Q: The target is the cell division protein ZapA from Bacteroidota: MSDTLSINIKIDNRIYPLVVSRKDEARYREAAKKLNEVLSAFKSNYPDKDIQDIFAMAAFQFVYASMVVRENAGNASLTGEIKDIMDDIDDFLAAR

The starting design is a 77-residue minibinder: SEEEERIKEKAREIAERMLEEKGMPEDPFEALEKLADVLIRVAREEGVDLSDEENQNFMTSVLIVANNIILEKMRAQ

Folding the sequences together gives this model.
């Protein structure tokens, strides 16, 4: 029942043969594209850094960006909850 | 795609605002930190619901592209 494909994903100068589900193929290719764009930018900016450092910089960027957005999603939610609580209190007091 | 163009356009806006407000960063980690501050402020000003997963994905993509824009400008200097 599972529909799978053999694909080749290129990251930097290496090719990785993978077997993936057909429904996931686009995600694999898009992830590789995004990573290669970031790697290319770092390599151009830091031509003297070896590839190990370049991958570390790219990985840090993805992790940091994900953390910042997720952390601020929580802060926005908390602010909204506080406002709702204060509105409920005001309504309760007015009804008394 | 249209989504990619939306990301690029917002990233240019964030990069330009960061440069105006904070100046040219000295390294990519400083750039990322400064861009994140500006991005989150702009998202809140625009009323973006950051608890929405699709909006989180969009904002994360914007930050990464904005950082690449700044890296290119740093290299040009």

How does it sit on the target?

A: All the structures and outcomes here are computed predictions of the interface, not measurements. The binder's second helix lies along target F60, Y64, V68 and N72, and its third runs from target A73 past A65 to F42 and N45. In the first helix, binder E4 forms a salt bridge with target K33.

Q: The first round is R75K, in the binder's third helix, where arginine rests against target S44 and N45. Does the variant bind worse than the start?

A: No, it is predicted to be equivalent, so R75 stays. Lysine keeps only the S44 contact, suggesting that touching N45 from here adds little.

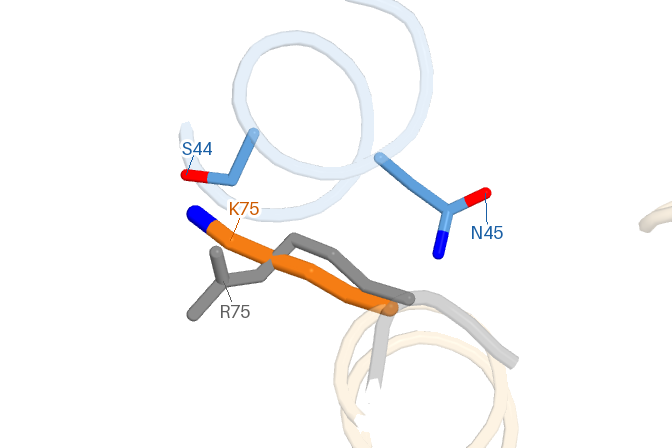
R75K near target S44 and N45, with the old side chain gray, the new one orange and target residues blue. Only one of the repeated predictions is pictured each time, with dashes for its possible hydrogen bonds; only those that persist from model to model count as bonds in the text.

Q: Binder T60, in the same helix, touches target A65. What does T60I do to affinity?

A: It raises predicted affinity and is carried forward. Isoleucine reaches target S66 and V69 as well as A65. A larger side chain with no hydroxyl probably suits this mostly nonpolar patch.

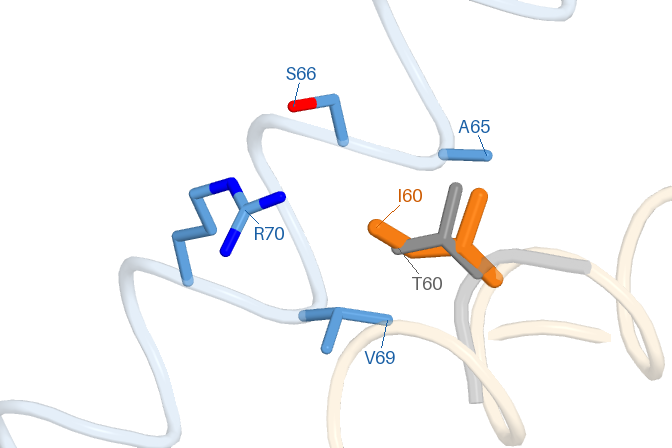
T60I with target A65, S66, V69 and R70.

Q: Binder E33, in the second helix, only grazes target Y64. Is E33I a gain or a loss?

A: A large predicted loss. The variant cannot be placed on the target with confidence, so there are no contacts to explain why.

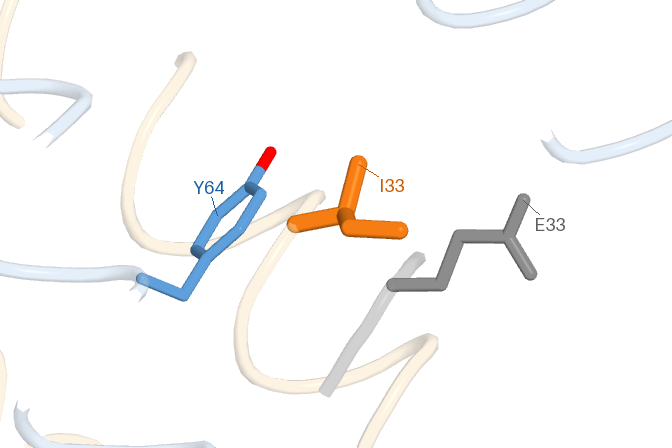
E33I beside target Y64.

Q: Binder N68, in the third helix, sits against target A41. How does N68L rank against the running best?

A: The variant is predicted to bind more strongly, and the edit is kept. Leucine meets target V38 instead, plausibly a better hydrophobic match, while binder N57 gains a hydrogen bond to target R70.

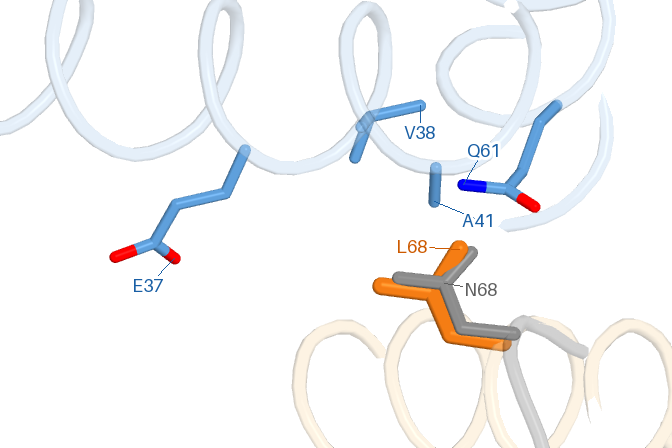
N68L among target E37, V38, A41 and Q61.

Q: A turn further along, binder L71 contacts target F42 and N45. Is L71N an upgrade?

A: No, more of a sidegrade in the predictions, so it is not adopted. Asparagine touches and hydrogen-bonds to target Y46, while binder P28 trades target F42 for M57. The new bond may offset lost nonpolar packing.

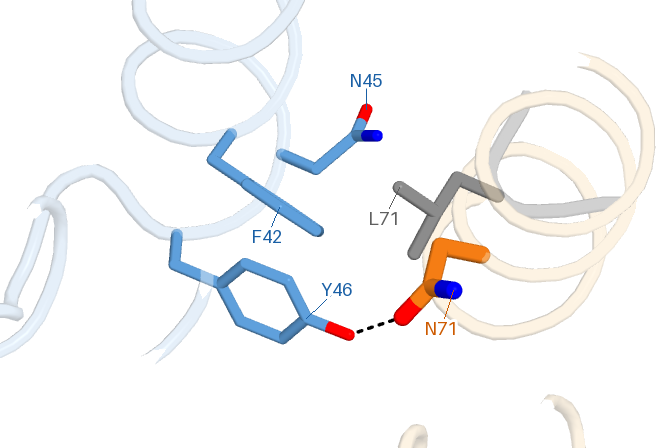
L71N with target F42, N45 and Y46.

Q: L71M replaces that same leucine. Is this variant worse at binding than the running best?

A: No, it is predicted to be better, and becomes the running best. Methionine covers target A41, F42 and N45, with a backbone hydrogen bond to N45. Its flexible chain may follow this surface more closely, though neighbouring contacts shift too.

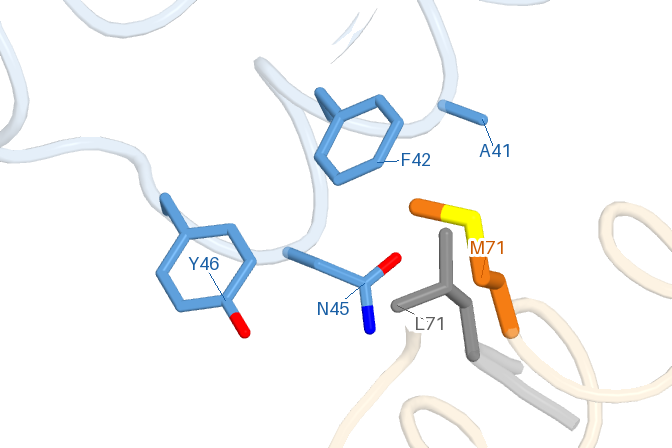
L71M with target A41, F42, N45 and Y46.

Q: Binder P28, at the start of the second helix, lies against target F42 and Y46. Tell me what P28V does to affinity.

A: It lowers predicted affinity. Valine keeps both contacts and adds a backbone hydrogen bond to Y46, but binder L68 loses target E37 and binder M71 loses target A41. Proline's rigidity may help seat the helices.

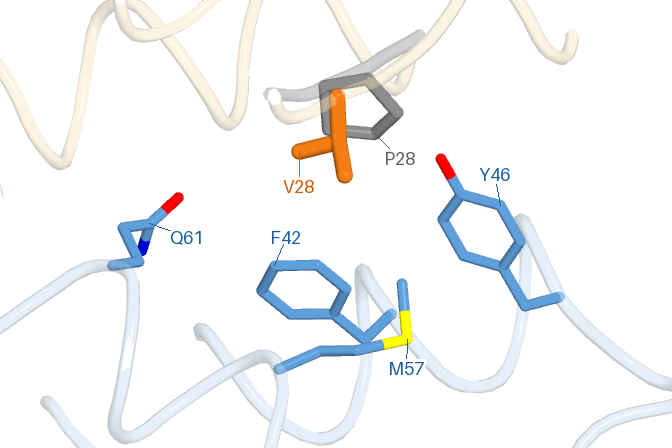
P28V near target F42, Y46, M57 and Q61.

Q: Binder R44, late in the second helix, hydrogen-bonds to target N72. Is R44L a gain or a loss for binding?

A: Seemingly a wash, as modelled, and R44 remains. Leucine makes no lasting contact with the target, so the hydrogen bond looks dispensable.

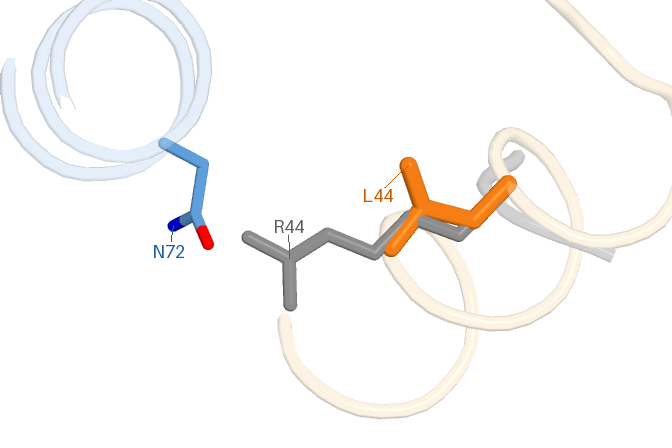
R44L beside target N72.

Q: Binder F29, early in that helix, presses on target M57 and F60. Which binds more strongly, F29T or the running best?

A: The running best, by prediction. Threonine merely brushes F60 and is probably too small to replace the ring's hydrophobic contact.

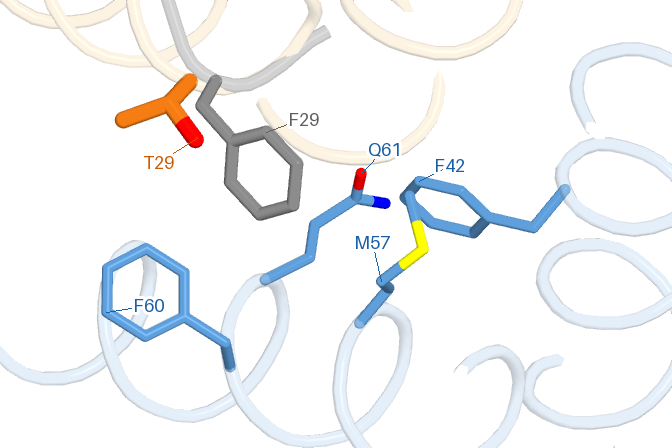
F29T with target F42, M57, F60 and Q61.

Q: Binder I40, also in the second helix, touches target N72. Is I40N an upgrade?

A: No, predicted binding is about level, so I40 stays. Asparagine keeps the contact and adds a hydrogen bond to N72, which may only repay the cost of shedding water.

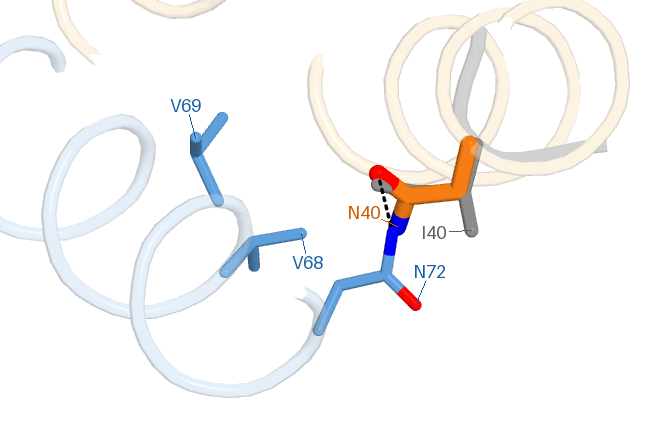
I40N near target V68, V69 and N72.

Q: Does I40F, replacing the same isoleucine beside target N72, make binding worse?

A: No, it is computed to be equivalent, and the running best stands. The ring spans target V68, V69 and N72, but binder R44 loses its hydrogen bond to N72. Broader contact here apparently brings no net benefit.

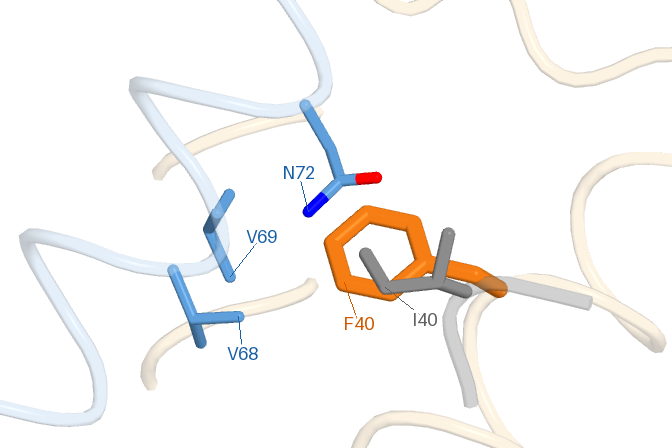
I40F near target V68, V69 and N72.

Q: Binder L50, in the loop between the second and third helices, meets target A73. What does L50F do to affinity?

A: It leaves predicted affinity about the same, so L50 stays. Phenylalanine touches target N72 as well as A73, perhaps too peripherally to matter.

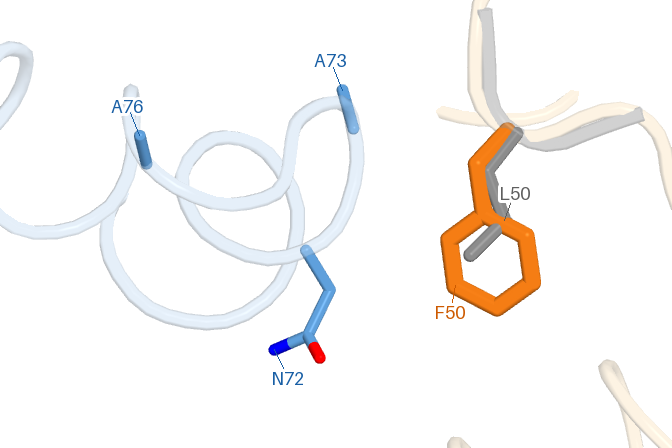
L50F with target N72, A73 and A76.

Q: Binder M71 covers target A41, F42 and N45, with a backbone hydrogen bond to N45. Is M71Y a gain or a loss?

A: A heavy loss in predicted binding. Tyrosine lies against target F42 and Y46, giving up A41, N45 and the hydrogen bond. A rigid ring probably cannot settle where methionine does.

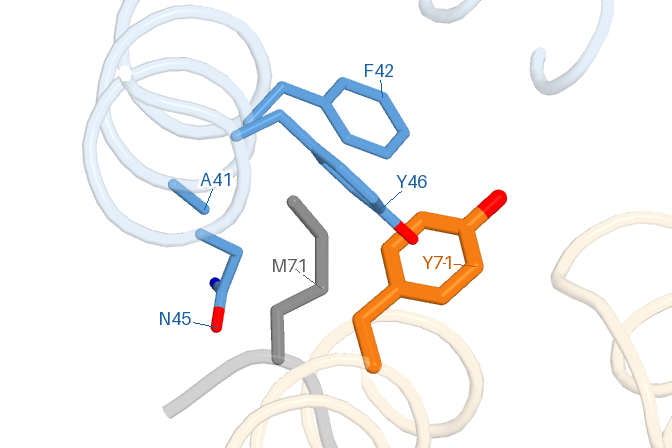
M71Y with target A41, F42, N45 and Y46.

Q: F29K replaces the binder ring that rests on target M57 and F60. Rank it against the running best.

A: The running best is predicted to bind far more strongly. Lysine finds no stable contact with the target. Like threonine, it forfeits the ring's packing, and its charge likely suits this hydrophobic patch even less.

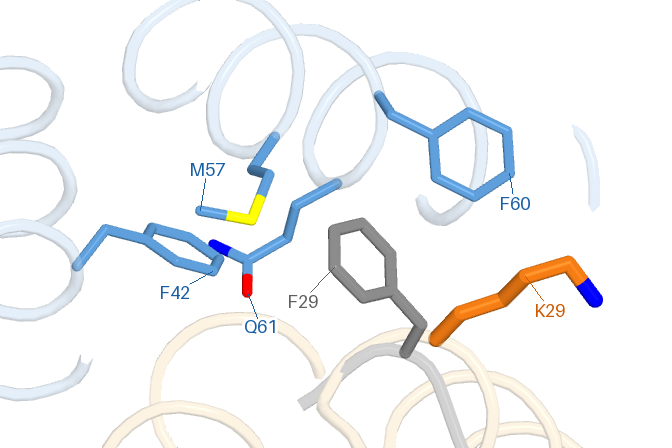
F29K with target F42, M57, F60 and Q61.

Q: Binder L68 now touches target E37 and V38. Is L68W an upgrade?

A: No, a large predicted downgrade. Tryptophan leaves both for target A41, which binder M71 no longer touches. It seems too bulky for leucine's place and may displace its neighbour.

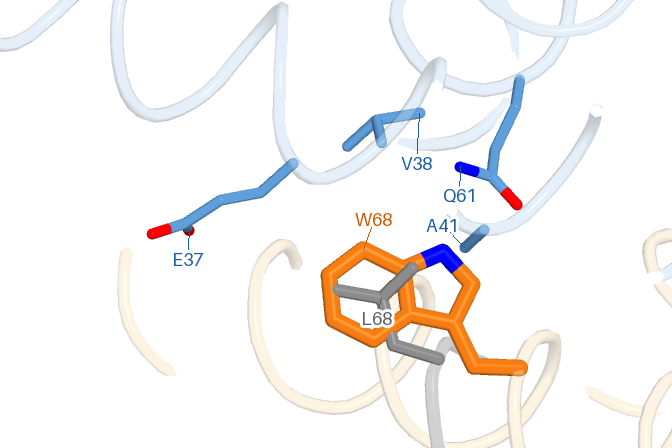
L68W among target E37, V38, A41 and Q61.

Q: Back at binder I40, against target N72, is I40Y worse at binding than the running best?

A: Yes, it is predicted to be worse. Tyrosine touches only N72, and binder R44 loses its hydrogen bond. Phenylalanine loses that bond without penalty, so the likelier cause is a hydroxyl that keeps the ring off target V68 and V69.

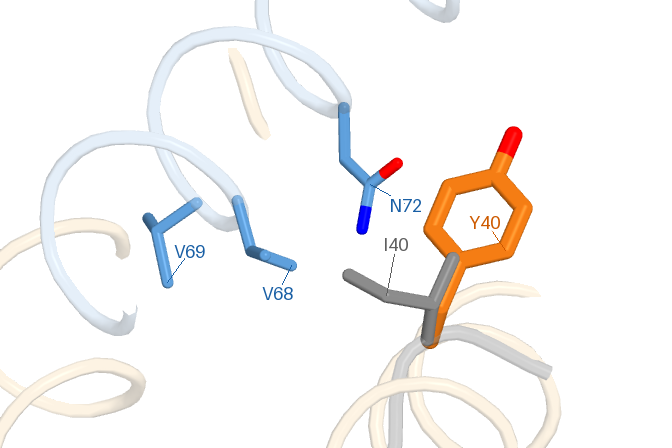
I40Y near target V68, V69 and N72.

Q: Binder V65, in the third helix, has no consistent contact with the target. Tell me what V65E does to affinity.

A: It raises predicted affinity and is kept. The glutamate sits near target E37, where like charges ought to repel, so the contacts do not explain the gain.

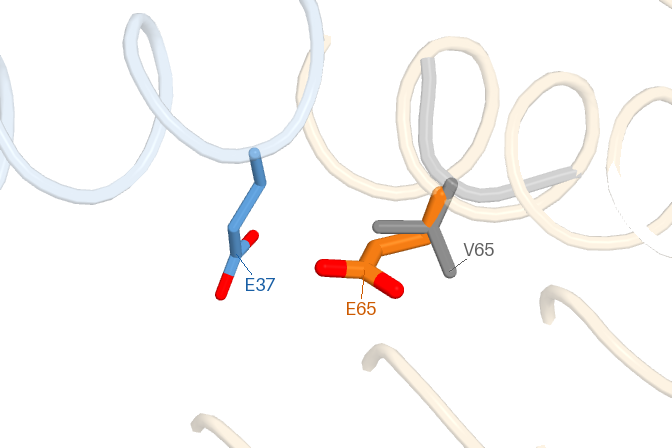
V65E beside target E37.

Q: Binder L32, in the second helix, nestles against target Q61 and Y64. Is L32F a gain or a loss?

A: A large loss, as computed. Phenylalanine keeps both contacts and adds target A65, but binder A36 comes away from target V68. The bigger side chain may prop the helix off the surface.

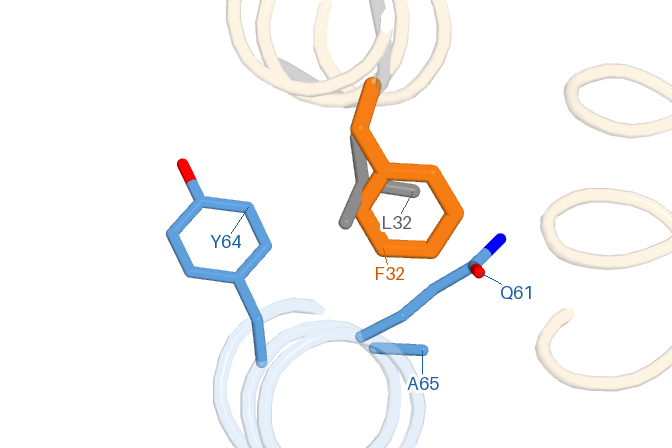
L32F with target Q61, Y64 and A65.

Q: Which design is best overall?

A: The one carrying T60I/V65E/N68L/L71M. It is predicted to bind far better than the start, and its interface is modelled with confidence. Its sequence is: SEEEERIKEKAREIAERMLEEKGMPEDPFEALEKLADVLIRVAREEGVDLSDEENQNFMISVLIEANLIIMEKMRAQ

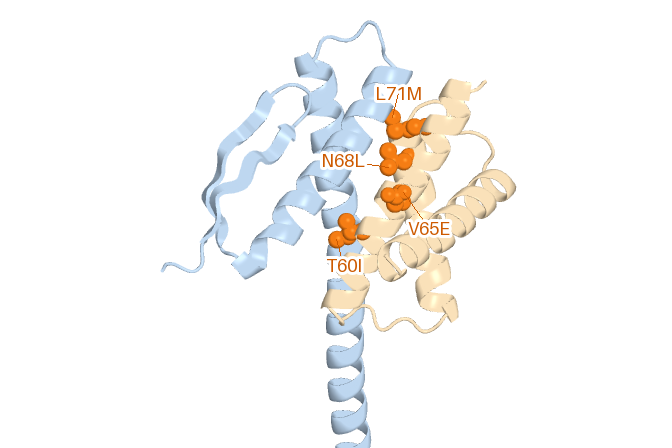
The whole final complex, with the target pale blue, the binder pale orange and the side chains of T60I/V65E/N68L/L71M as orange spheres.

Q: What does this target want from a binder?

A: The predictions favor medium-sized nonpolar side chains along the binder's third helix: isoleucine at 60 against target A65, S66 and V69, leucine at 68 against target V38, and methionine at 71 across target A41, F42 and N45. They also favor glutamate at binder position 65, for reasons that are unclear.

In the binder's second helix, they favor keeping proline at 28 by target F42 and Y46, phenylalanine at 29 on target M57 and F60, and leucine at 32 against target Q61 and Y64. Binder E33 fares much better than isoleucine despite its scant contact. Binder positions 40, 44, 50 and 75 accept some edits without predicted gain, and an extra hydrogen bond is no guarantee of improvement.

The predictions argue against small polar or charged replacements at binder position 29, and against the aromatic rings tried where slimmer side chains already fit: phenylalanine at 32, tryptophan at 68, and tyrosine at 71 or, less severely, at 40.